# An antibody Fv against a GntR-type helix-turn-helix protein

Our target was an HTH gntR-type domain-containing protein from Streptosporangiales: MPRWVQVYEILKEQIESGELAPGDQVPSVLRLQQMYGIATATGQKVHRALRQDGLIRTEPGMGSFVVDRAG

We began with this antibody Fv: VH: QVQLVESGGGLVKPGGSLRLSCAASGFTFSKYDMTWIRQAPGQGLEWVSYIRYDGSSTYYADSVKGRFTISRDNAKNSLFLQMNSLRVEDTAVYYCARLMLIGSADVWGQGTTVTVSS VL: DIQMTQSPSSLSASVGDRVTITCRASQSVDFFLNWYQQKPGKAPKLLIYAADVLHSGVPSRFSGSGSGTDFTLTISSLQPEDFATYYCQQHFNKQPSTFGQGTRLEIK

The two are predicted to dock like this:
């Protein structure tokens, strides 16, 4: 399993469990590089995957934030 | 054990209606987007419909838009496809599937057969 | 709608062969591309997601590559159980999600 998929699953679990609550900012691509050692291009894949799942939304210039999901 | 089981298929005349059901078990149904996919005899896979985990968003293939309605009941772990104004070309095996990991269909039911014939 | 075109539509190969199947999208789907295997009378089975990530339990002889519009599924050394029909599927923007027409892989 590629490292970026592991990072994606960690963040997805944090969102689904409520550890990252709706409206919380998710770690930036740069922060993901610092935390997990993944390249910035790879960290962009993590964010794109989470957006595709509907778990986060991106506010230009502000960052990416957990979307409110009924569970 | 993660499982999806379709039911409600059968033989129906053109212009008729059928309602397909999909019973989910072994996972938290309300956390997952769901989809219907069909396969006509001897043919490939065709995406039919999608529903968001909370039911707030639905989408349909052009070939079924206006005739089919996807719905879900999260309290009963059930997915549905109401099929109206059926045509011969709707003849297929209908699968329900769970959408997971980056939009992949990782769990499929065994399928239910719909035959539309005069 | 994003059109997905697989090549070839069918092929014959021998056990041990290296097999390559391609999938082309009419517009970019980024890496949101899945591969499925289907045997007669059975539901499809996920092989690869995100263009190149093996699904759990899938043998390492399967690999995926590509991004944007051109994608490849490779079987490095064909086994008897690999004779099946293979489908690509895009899920860029979730709607409409579309499948390629399929590639039937037959014993030579």
């Amino acid at each position: 399993m590629p490292r970026w998929v592991q990072v994606y699953e960690i963040l997805k679990e944090q969102i689904e469990s409520g550890e990252l609550a709706p409206g919380d900012q998710v770690p930036s691509v740069l922060r993901l590089q610092q935390m997990y050692g993944i390249a910035t291009a790879t960290g962009q894949k993590v964010h794109r995957a989470l957006r595709q799942d509907g778990l986060i939304r991106t506010e230009p210039g502000m960052g990416s934030f957990v979307v409110d999901r009924a569970g | 054990q993660v499982q999806l089981v379709e039911s409600g298929g059968g033989l129906v005349k053109p212009g008729g209606s059928l309602r397909l059901s999909c019973a989910a078990s072994g996972f938290t149904f309300s956390k997952y987007d769901m989809t219907w996919i069909r396969q006509a005899p001897g043919q490939g896979l065709e995406w039919v419909s999608y529903i968001r985990y909370d039911g707030s968003s639905t989408y349909y293939a052009d070939s079924v838009k206006g005739r089919f309605t996807i719905s879900r009941d999260n309290a009963k772990n059930s997915l549905f496809l109401q099929m109206n104004s059926l045509r011969v070309e709707d003849t297929a095996v209908y699968y329900c599937a769970r959408l997971m990991l980056i939009g992949s269909a990782d769990v499929w039911g065994q399928g239910t057969t719909v035959t539309v014939s005069s | 709608d994003i059109q997905m075109t697989q090549s070839p539509s069918s092929l014959s190969a021998s056990v041990g062969d290296r097999v390559t199947i391609t999938c082309r999208a009419s517009q970019s789907v980024d890496f949101f591309l899945n591969w499925y295997q289907q045997k007669p009378g059975k539901a499809p089975k996920l092989l690869i997601y995100a263009a190149d990530v093996l699904h759990s339990g899938v043998p390492s002889r399967f690999s995926g590559s590509g991004s944007g519009t051109d994608f490849t599924l490779t079987i490095s050394s064909l086994q008897p159980e690999d004779f099946a029909t293979y489908y690509c599927q895009q899920h860029f923007n979730k709607q409409p999600s579309t499948f390629g027409q399929g590639t039937r892989l037959e014993i030579k």

The site was mostly helical. It offered aromatic and aliphatic surface at W4, V5, Y8 and A49, alongside the charged or polar K45, R48, Q52 and D53, with P2 and R69 in loops. Target residues carry no prefix, while H: and L: mark the antibody's heavy and light chains, each numbered sequentially.

At the outset, CDR-L1 lay against R48 and its neighbours, CDR-L2 met P2, W4 and V5, and CDR-L3 hydrogen-bonded to Q52. From the heavy chain, CDR-H3 reached W4, Y8 and A49, and CDR-H2 touched R69.

None of these antibodies was made or assayed, so every structure and binding effect is a prediction. Each variant was built on, and compared with, the best design so far, which we will call the template.

## The light-chain face

We start with L:F31G in CDR-L1, where the phenylalanine rested against W4, K45 and R48. Predicted binding was greatly reduced, and the variant could not be placed reliably on the target. Glycine probably left bare the tryptophan ring and the hydrocarbon stems of both basic residues, and it may also have loosened the loop.

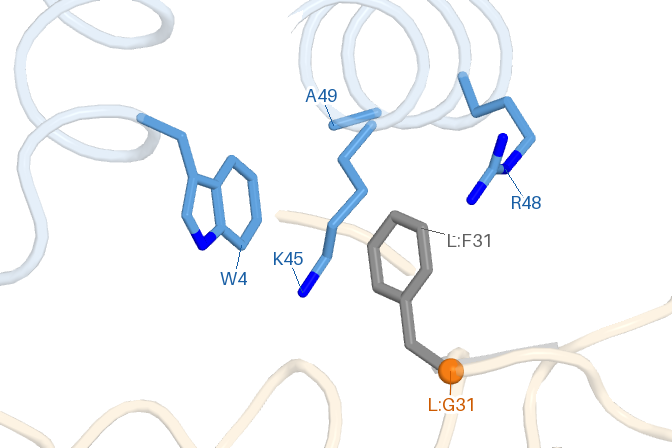
L:F31G is overlaid on the template's pose beside W4, K45, R48 and A49, with the old side chain gray, the new residue orange and the target's residues blue. In every panel, a dashed line is a polar contact in that particular model; the text follows the consensus of the predictions, so the two can differ.

L:Y49E replaced a framework tyrosine that only grazed V5. This variant scored far below the template. No dependable binding geometry emerged, and so slight a contact hardly explained the loss, although a carboxylate may have been costly beside nonpolar surface.

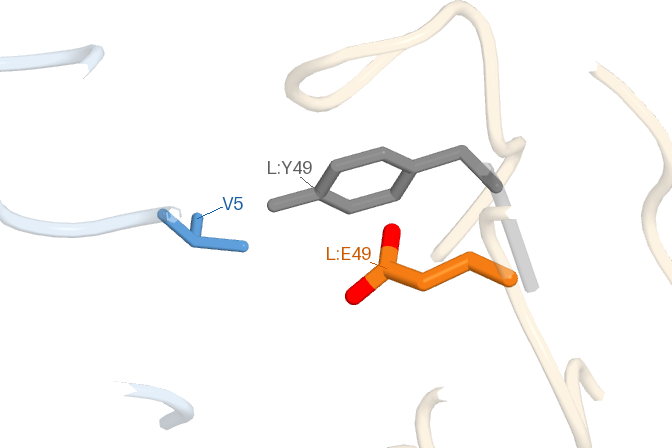
L:Y49E is shown next to V5.

In CDR-L3, L:Q95F changed a glutamine that had no lasting contact with the target. The modelled interface improved, and this became the template. The phenylalanine found no steady partner either, while H:Y53 lost its packing against R69 and H:I102 against W4. The contacts did not account for the gain.

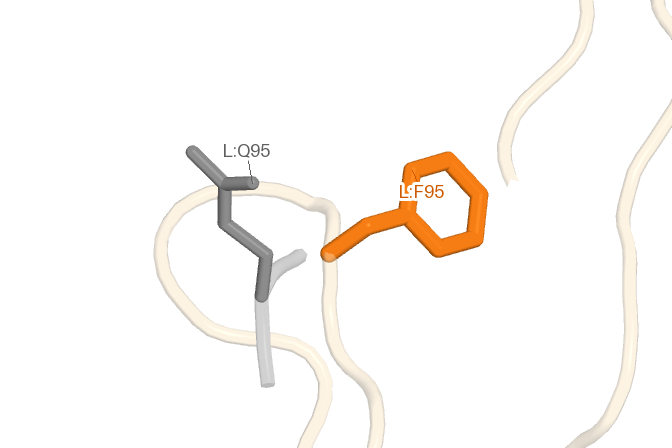
L:Q95F is shown with no target residue near enough to draw.

Nearby, L:H91K replaced a histidine whose backbone hydrogen-bonded to Q52. Predicted binding was essentially unchanged, so the template stayed. Lysine made the same bond, as one might expect of a main-chain interaction.

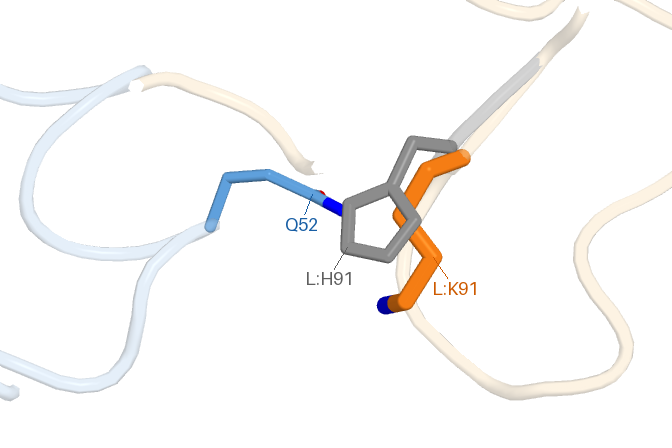
L:H91K appears beside Q52.

L:N93S altered another CDR-L3 residue whose backbone bonded to Q52. The variant scored about level with the template and was set aside. Serine lost the contact, but L:F92 and L:K94 formed hydrogen bonds with Q52, perhaps compensating.

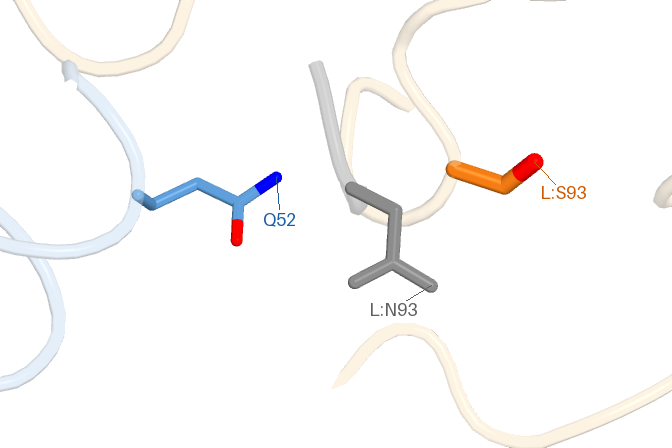
L:N93S is drawn with Q52.

## CDR-H3 and CDR-L3

H:I102R changed a CDR-H3 isoleucine that leaned on A49 and bonded through its backbone to D53. The predicted effect was negative. Arginine kept the backbone bond, lay against Y8 and D53, and hydrogen-bonded to Y8, but it left A49. Those additions may not have repaid the lost nonpolar contact and the cost of partly burying a charge.

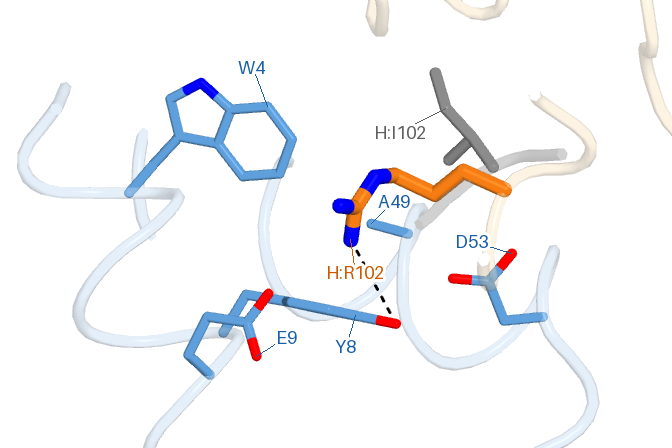
H:I102R is shown among W4, Y8, E9, A49 and D53.

Next door, H:L101I exchanged a leucine lying against W4 and Y8 for its isomer. The predicted effect was neutral, and the template kept leucine. Isoleucine touched the same rings, suggesting that either aliphatic shape suited them.

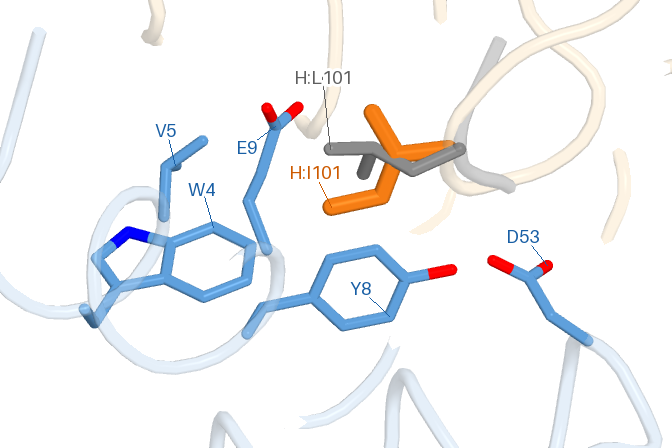
H:L101I appears with W4, V5, Y8, E9 and D53.

One variant combined H:Y53N, H:I102L, L:H91K and L:F92D. Beforehand, H:Y53 in CDR-H2 skimmed R69, H:I102 met A49 and D53, L:H91 bonded to Q52, and L:F92 brushed that same glutamine. Predicted binding was improved, and all four substitutions entered the template.

H:L102 added packing against Q52, and L:K91 added a hydrogen bond to its backbone. H:N53 and L:D92 made only glancing contact, with E16 and Q52 respectively. Meanwhile, L:V53 left V5 and L:N93 lost its bond to Q52. A better fit around Q52 was a plausible cause, but no single substitution could be credited, and L:H91K alone had been neutral.

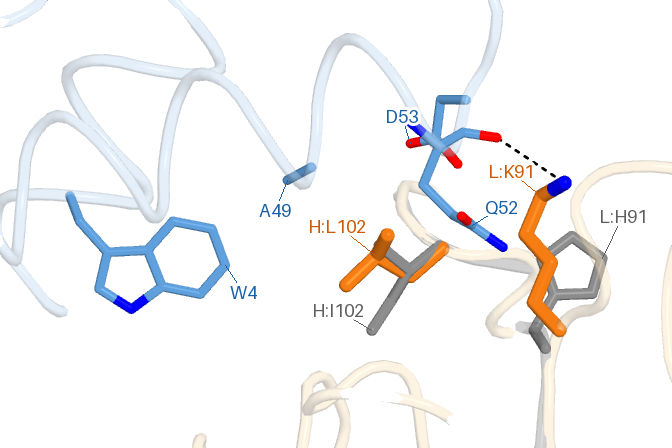
H:I102L and L:H91K are shown with W4, A49, Q52 and D53.

On this template, L:N93S replaced an asparagine that now scarcely reached Q52. The modelled interface was about as good as before, and asparagine stayed. Serine's contact was equally faint, so there was probably little to gain or lose.

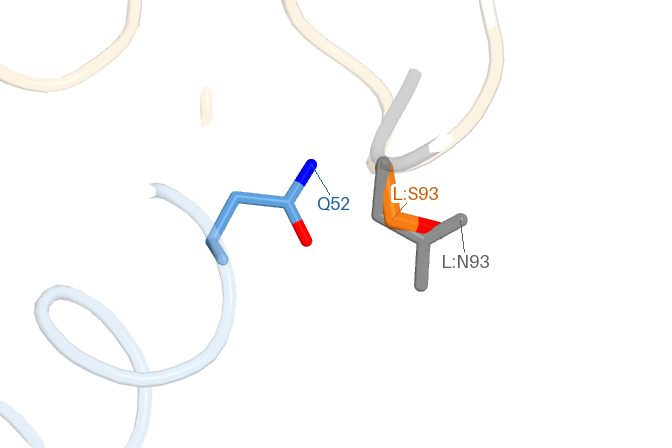
L:N93S is seen near Q52.

## Around W4 and R48

L:D30Y and L:F31R came together in CDR-L1. The aspartate had lain against R48 and formed a salt bridge with it, while the phenylalanine covered W4, K45 and R48. The pair was predicted to impair binding severely, and no credible complex resulted. Removing an acid and adding a base beside K45 and R48 probably turned attraction into repulsion, though the effects of the two substitutions were not separated.

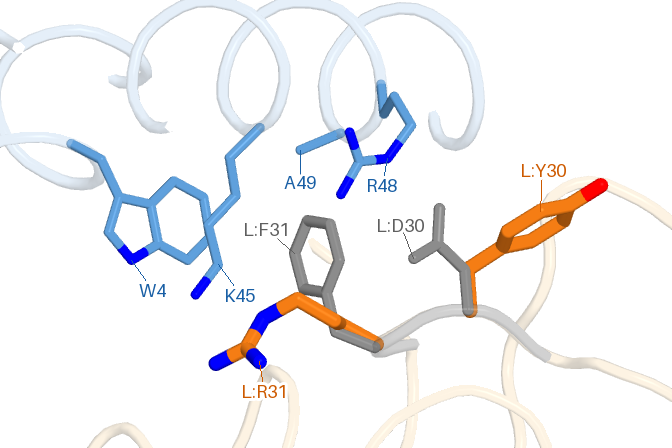
L:D30Y and L:F31R are overlaid on the template's pose with W4, K45, R48 and A49.

H:L101E was paired with L:A50M in CDR-L2. Both original residues touched W4, and the leucine also met Y8. The modelled interface deteriorated sharply, leaving the antibody's placement uncertain. Glutamate may have been poorly solvated against the rings, methionine may have crowded W4, or both.

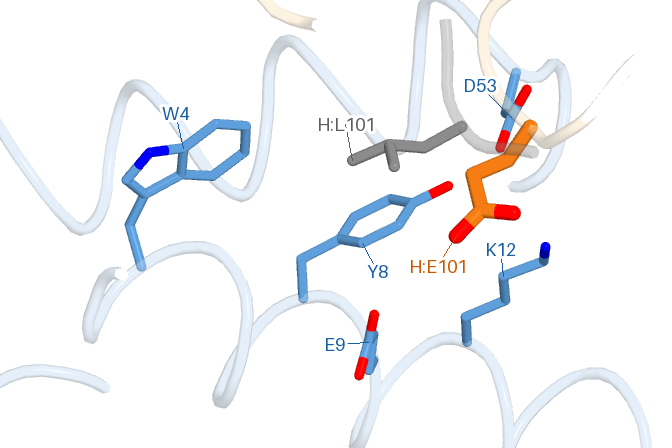
H:L101E is drawn with W4, Y8, E9, K12 and D53.

Within CDR-H3, H:L99T was paired with H:L101I. The first leucine had no regular target partner, and the second sat against W4 and Y8. This variant scored above the template and replaced it.

H:T99 still made no steady contact, and H:I101 retained both rings. Elsewhere, H:N53 gained a hydrogen bond to R69, and salt bridges joined H:D54 to R69 and L:K91 to D53. Since H:L101I had been neutral on an earlier template, threonine may have helped reposition the loops, but it was never tried alone.

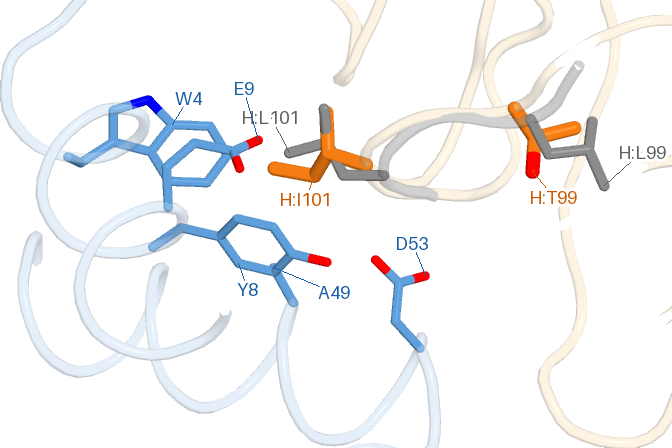
H:L99T and H:L101I appear with W4, Y8, E9, A49 and D53.

## Around Q52, D53 and R69

L:N93S was tried with the asparagine now settled against Q52. Predicted binding was effectively unchanged, and the substitution was not kept. Serine also rested on Q52, suggesting that asparagine offered nothing special here.

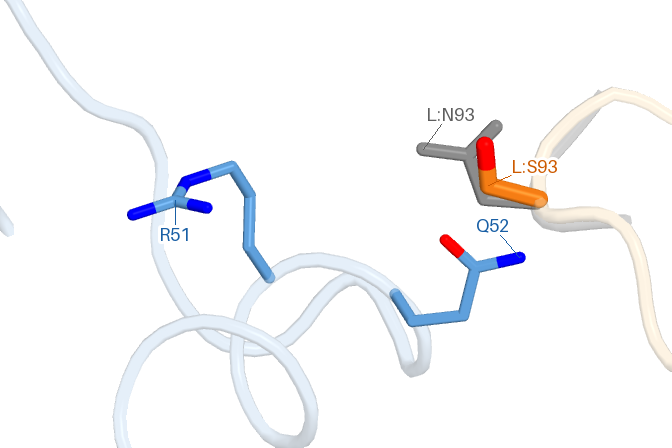
L:N93S is shown beside R51 and Q52.

In CDR-H2, H:D54T replaced the aspartate that formed a salt bridge with R69. The variant scored on a par with the template, which was retained. Threonine hardly reached R69, so the bridge apparently contributed little, as is common when water competes for both charges.

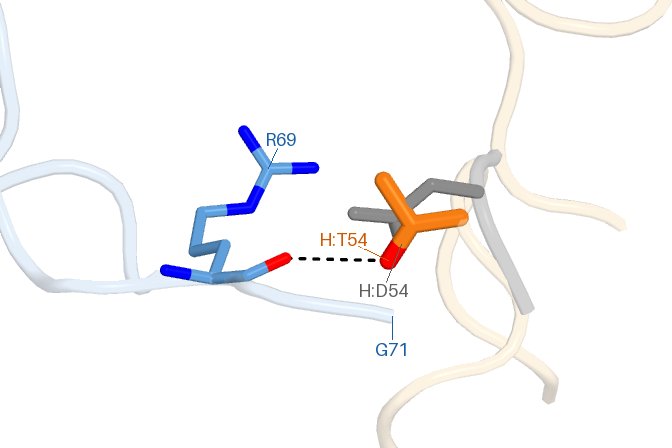
H:D54T is drawn with R69 and G71.

L:P96R changed a CDR-L3 proline with no persistent target contact. The predicted effect was positive, and the substitution was carried forward. Arginine made no steady contact itself, but its neighbour L:F95 now lay against D53 and G54. Removing proline's backbone constraint may have let that ring reach the target.

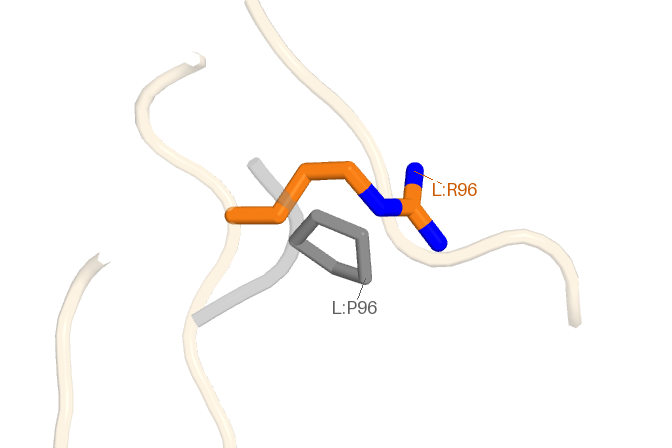
L:P96R appears without any target residue in drawing range.

Another variant combined H:K31L, H:R52E, H:L102S and L:F31I. In the template, H:K31 of CDR-H1 formed a salt bridge with E13, and H:R52 of CDR-H2 bonded to the D53 backbone while lying against the like-charged R69. H:L102 met A49, Q52 and D53, and L:F31 covered W4, K45 and R48. Predicted binding was heavily reduced.

H:L31 lost the bridge and merely brushed K12 and E16, H:S102 kept only its backbone bond to D53, and L:I31 missed R48. H:E52 gave up D53 but, along with H:D33, formed a salt bridge with R69, while H:D54 lost its own. L:F32 gained A49, and L:N93 left Q52. The losses probably outweighed the new charge pairs, with no single substitution identifiable as the cause.

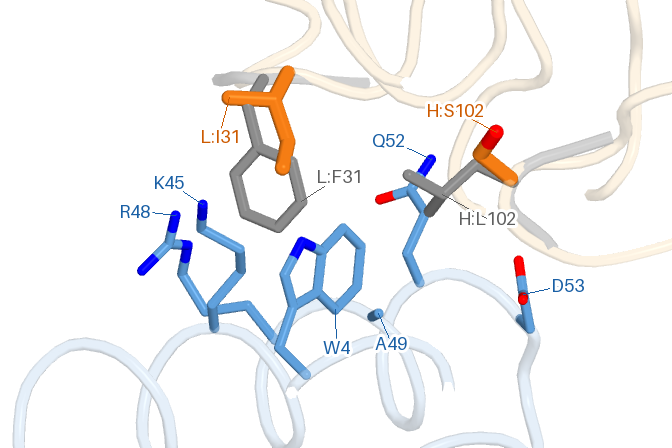
L:F31I and H:L102S are shown with W4, K45, R48, A49, Q52 and D53.

H:L102E replaced the leucine that rested on A49 and Q52 and bonded through its backbone to D53. This variant scored below the template. Glutamate preserved the A49 contact and the backbone bond, but lost Q52 and brought its charge close to D53. L:F31 and L:F32 gained contact with A49, while L:F95 left G54. Repulsion from D53 probably contributed, although arginine's earlier result suggested that either charge was unwelcome.

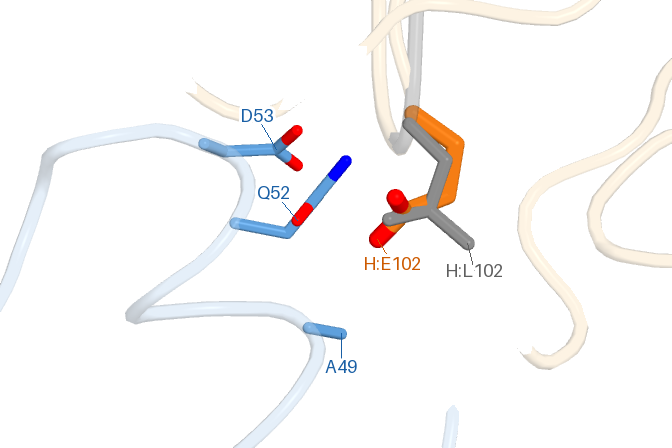
H:L102E is seen with A49, Q52 and D53.

## The whole interface

The best design overall was the template established by L:P96R: VH: QVQLVESGGGLVKPGGSLRLSCAASGFTFSKYDMTWIRQAPGQGLEWVSYIRNDGSSTYYADSVKGRFTISRDNAKNSLFLQMNSLRVEDTAVYYCARTMILGSADVWGQGTTVTVSS VL: DIQMTQSPSSLSASVGDRVTITCRASQSVDFFLNWYQQKPGKAPKLLIYAADVLHSGVPSRFSGSGSGTDFTLTISSLQPEDFATYYCQQKDNKFRSTFGQGTRLEIK

It carried H:Y53N, H:L99T, H:L101I, H:I102L, L:H91K, L:F92D, L:Q95F and L:P96R. Its predicted binding was greatly improved over the start, and its interface was modelled with confidence.

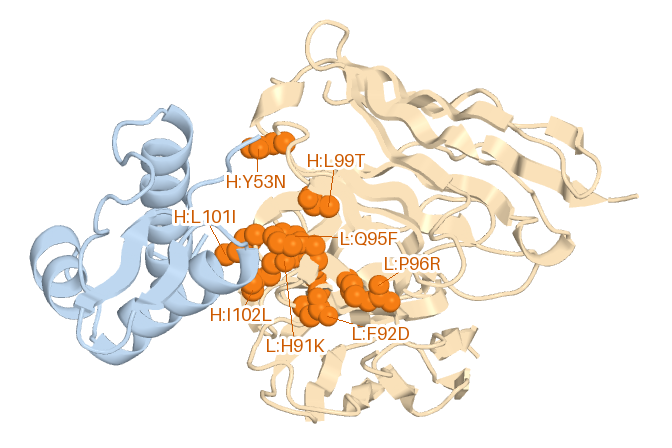
The final complex is shown with the target pale blue, the binder pale orange and the side chains that differ from the start as orange spheres.

So what did this target want? The predictions favored nonpolar cover for W4, Y8 and A49, with leucine or isoleucine at H:101 and H:102. They favored phenylalanine at L:31, spanning W4, K45 and R48, beside an aspartate at L:30 paired with R48. Tyrosine at L:49 and a small alanine at L:50 were also worth preserving, although L:30 and L:50 were changed only in combinations.

Around Q52 and D53, the favored arrangement joined backbone hydrogen bonds with lysine at L:91 and phenylalanine at L:95, supported by arginine in place of proline at L:96. The polar positions L:93 and H:54 tolerated serine and threonine, respectively.

The predictions argued against glycine at L:31, glutamate at L:49 and either charge at H:102. On the less direct evidence of combined substitutions, they also discouraged an acid against W4 and Y8, a base facing K45 and R48, and giving up central packing while adding salt bridges to R69.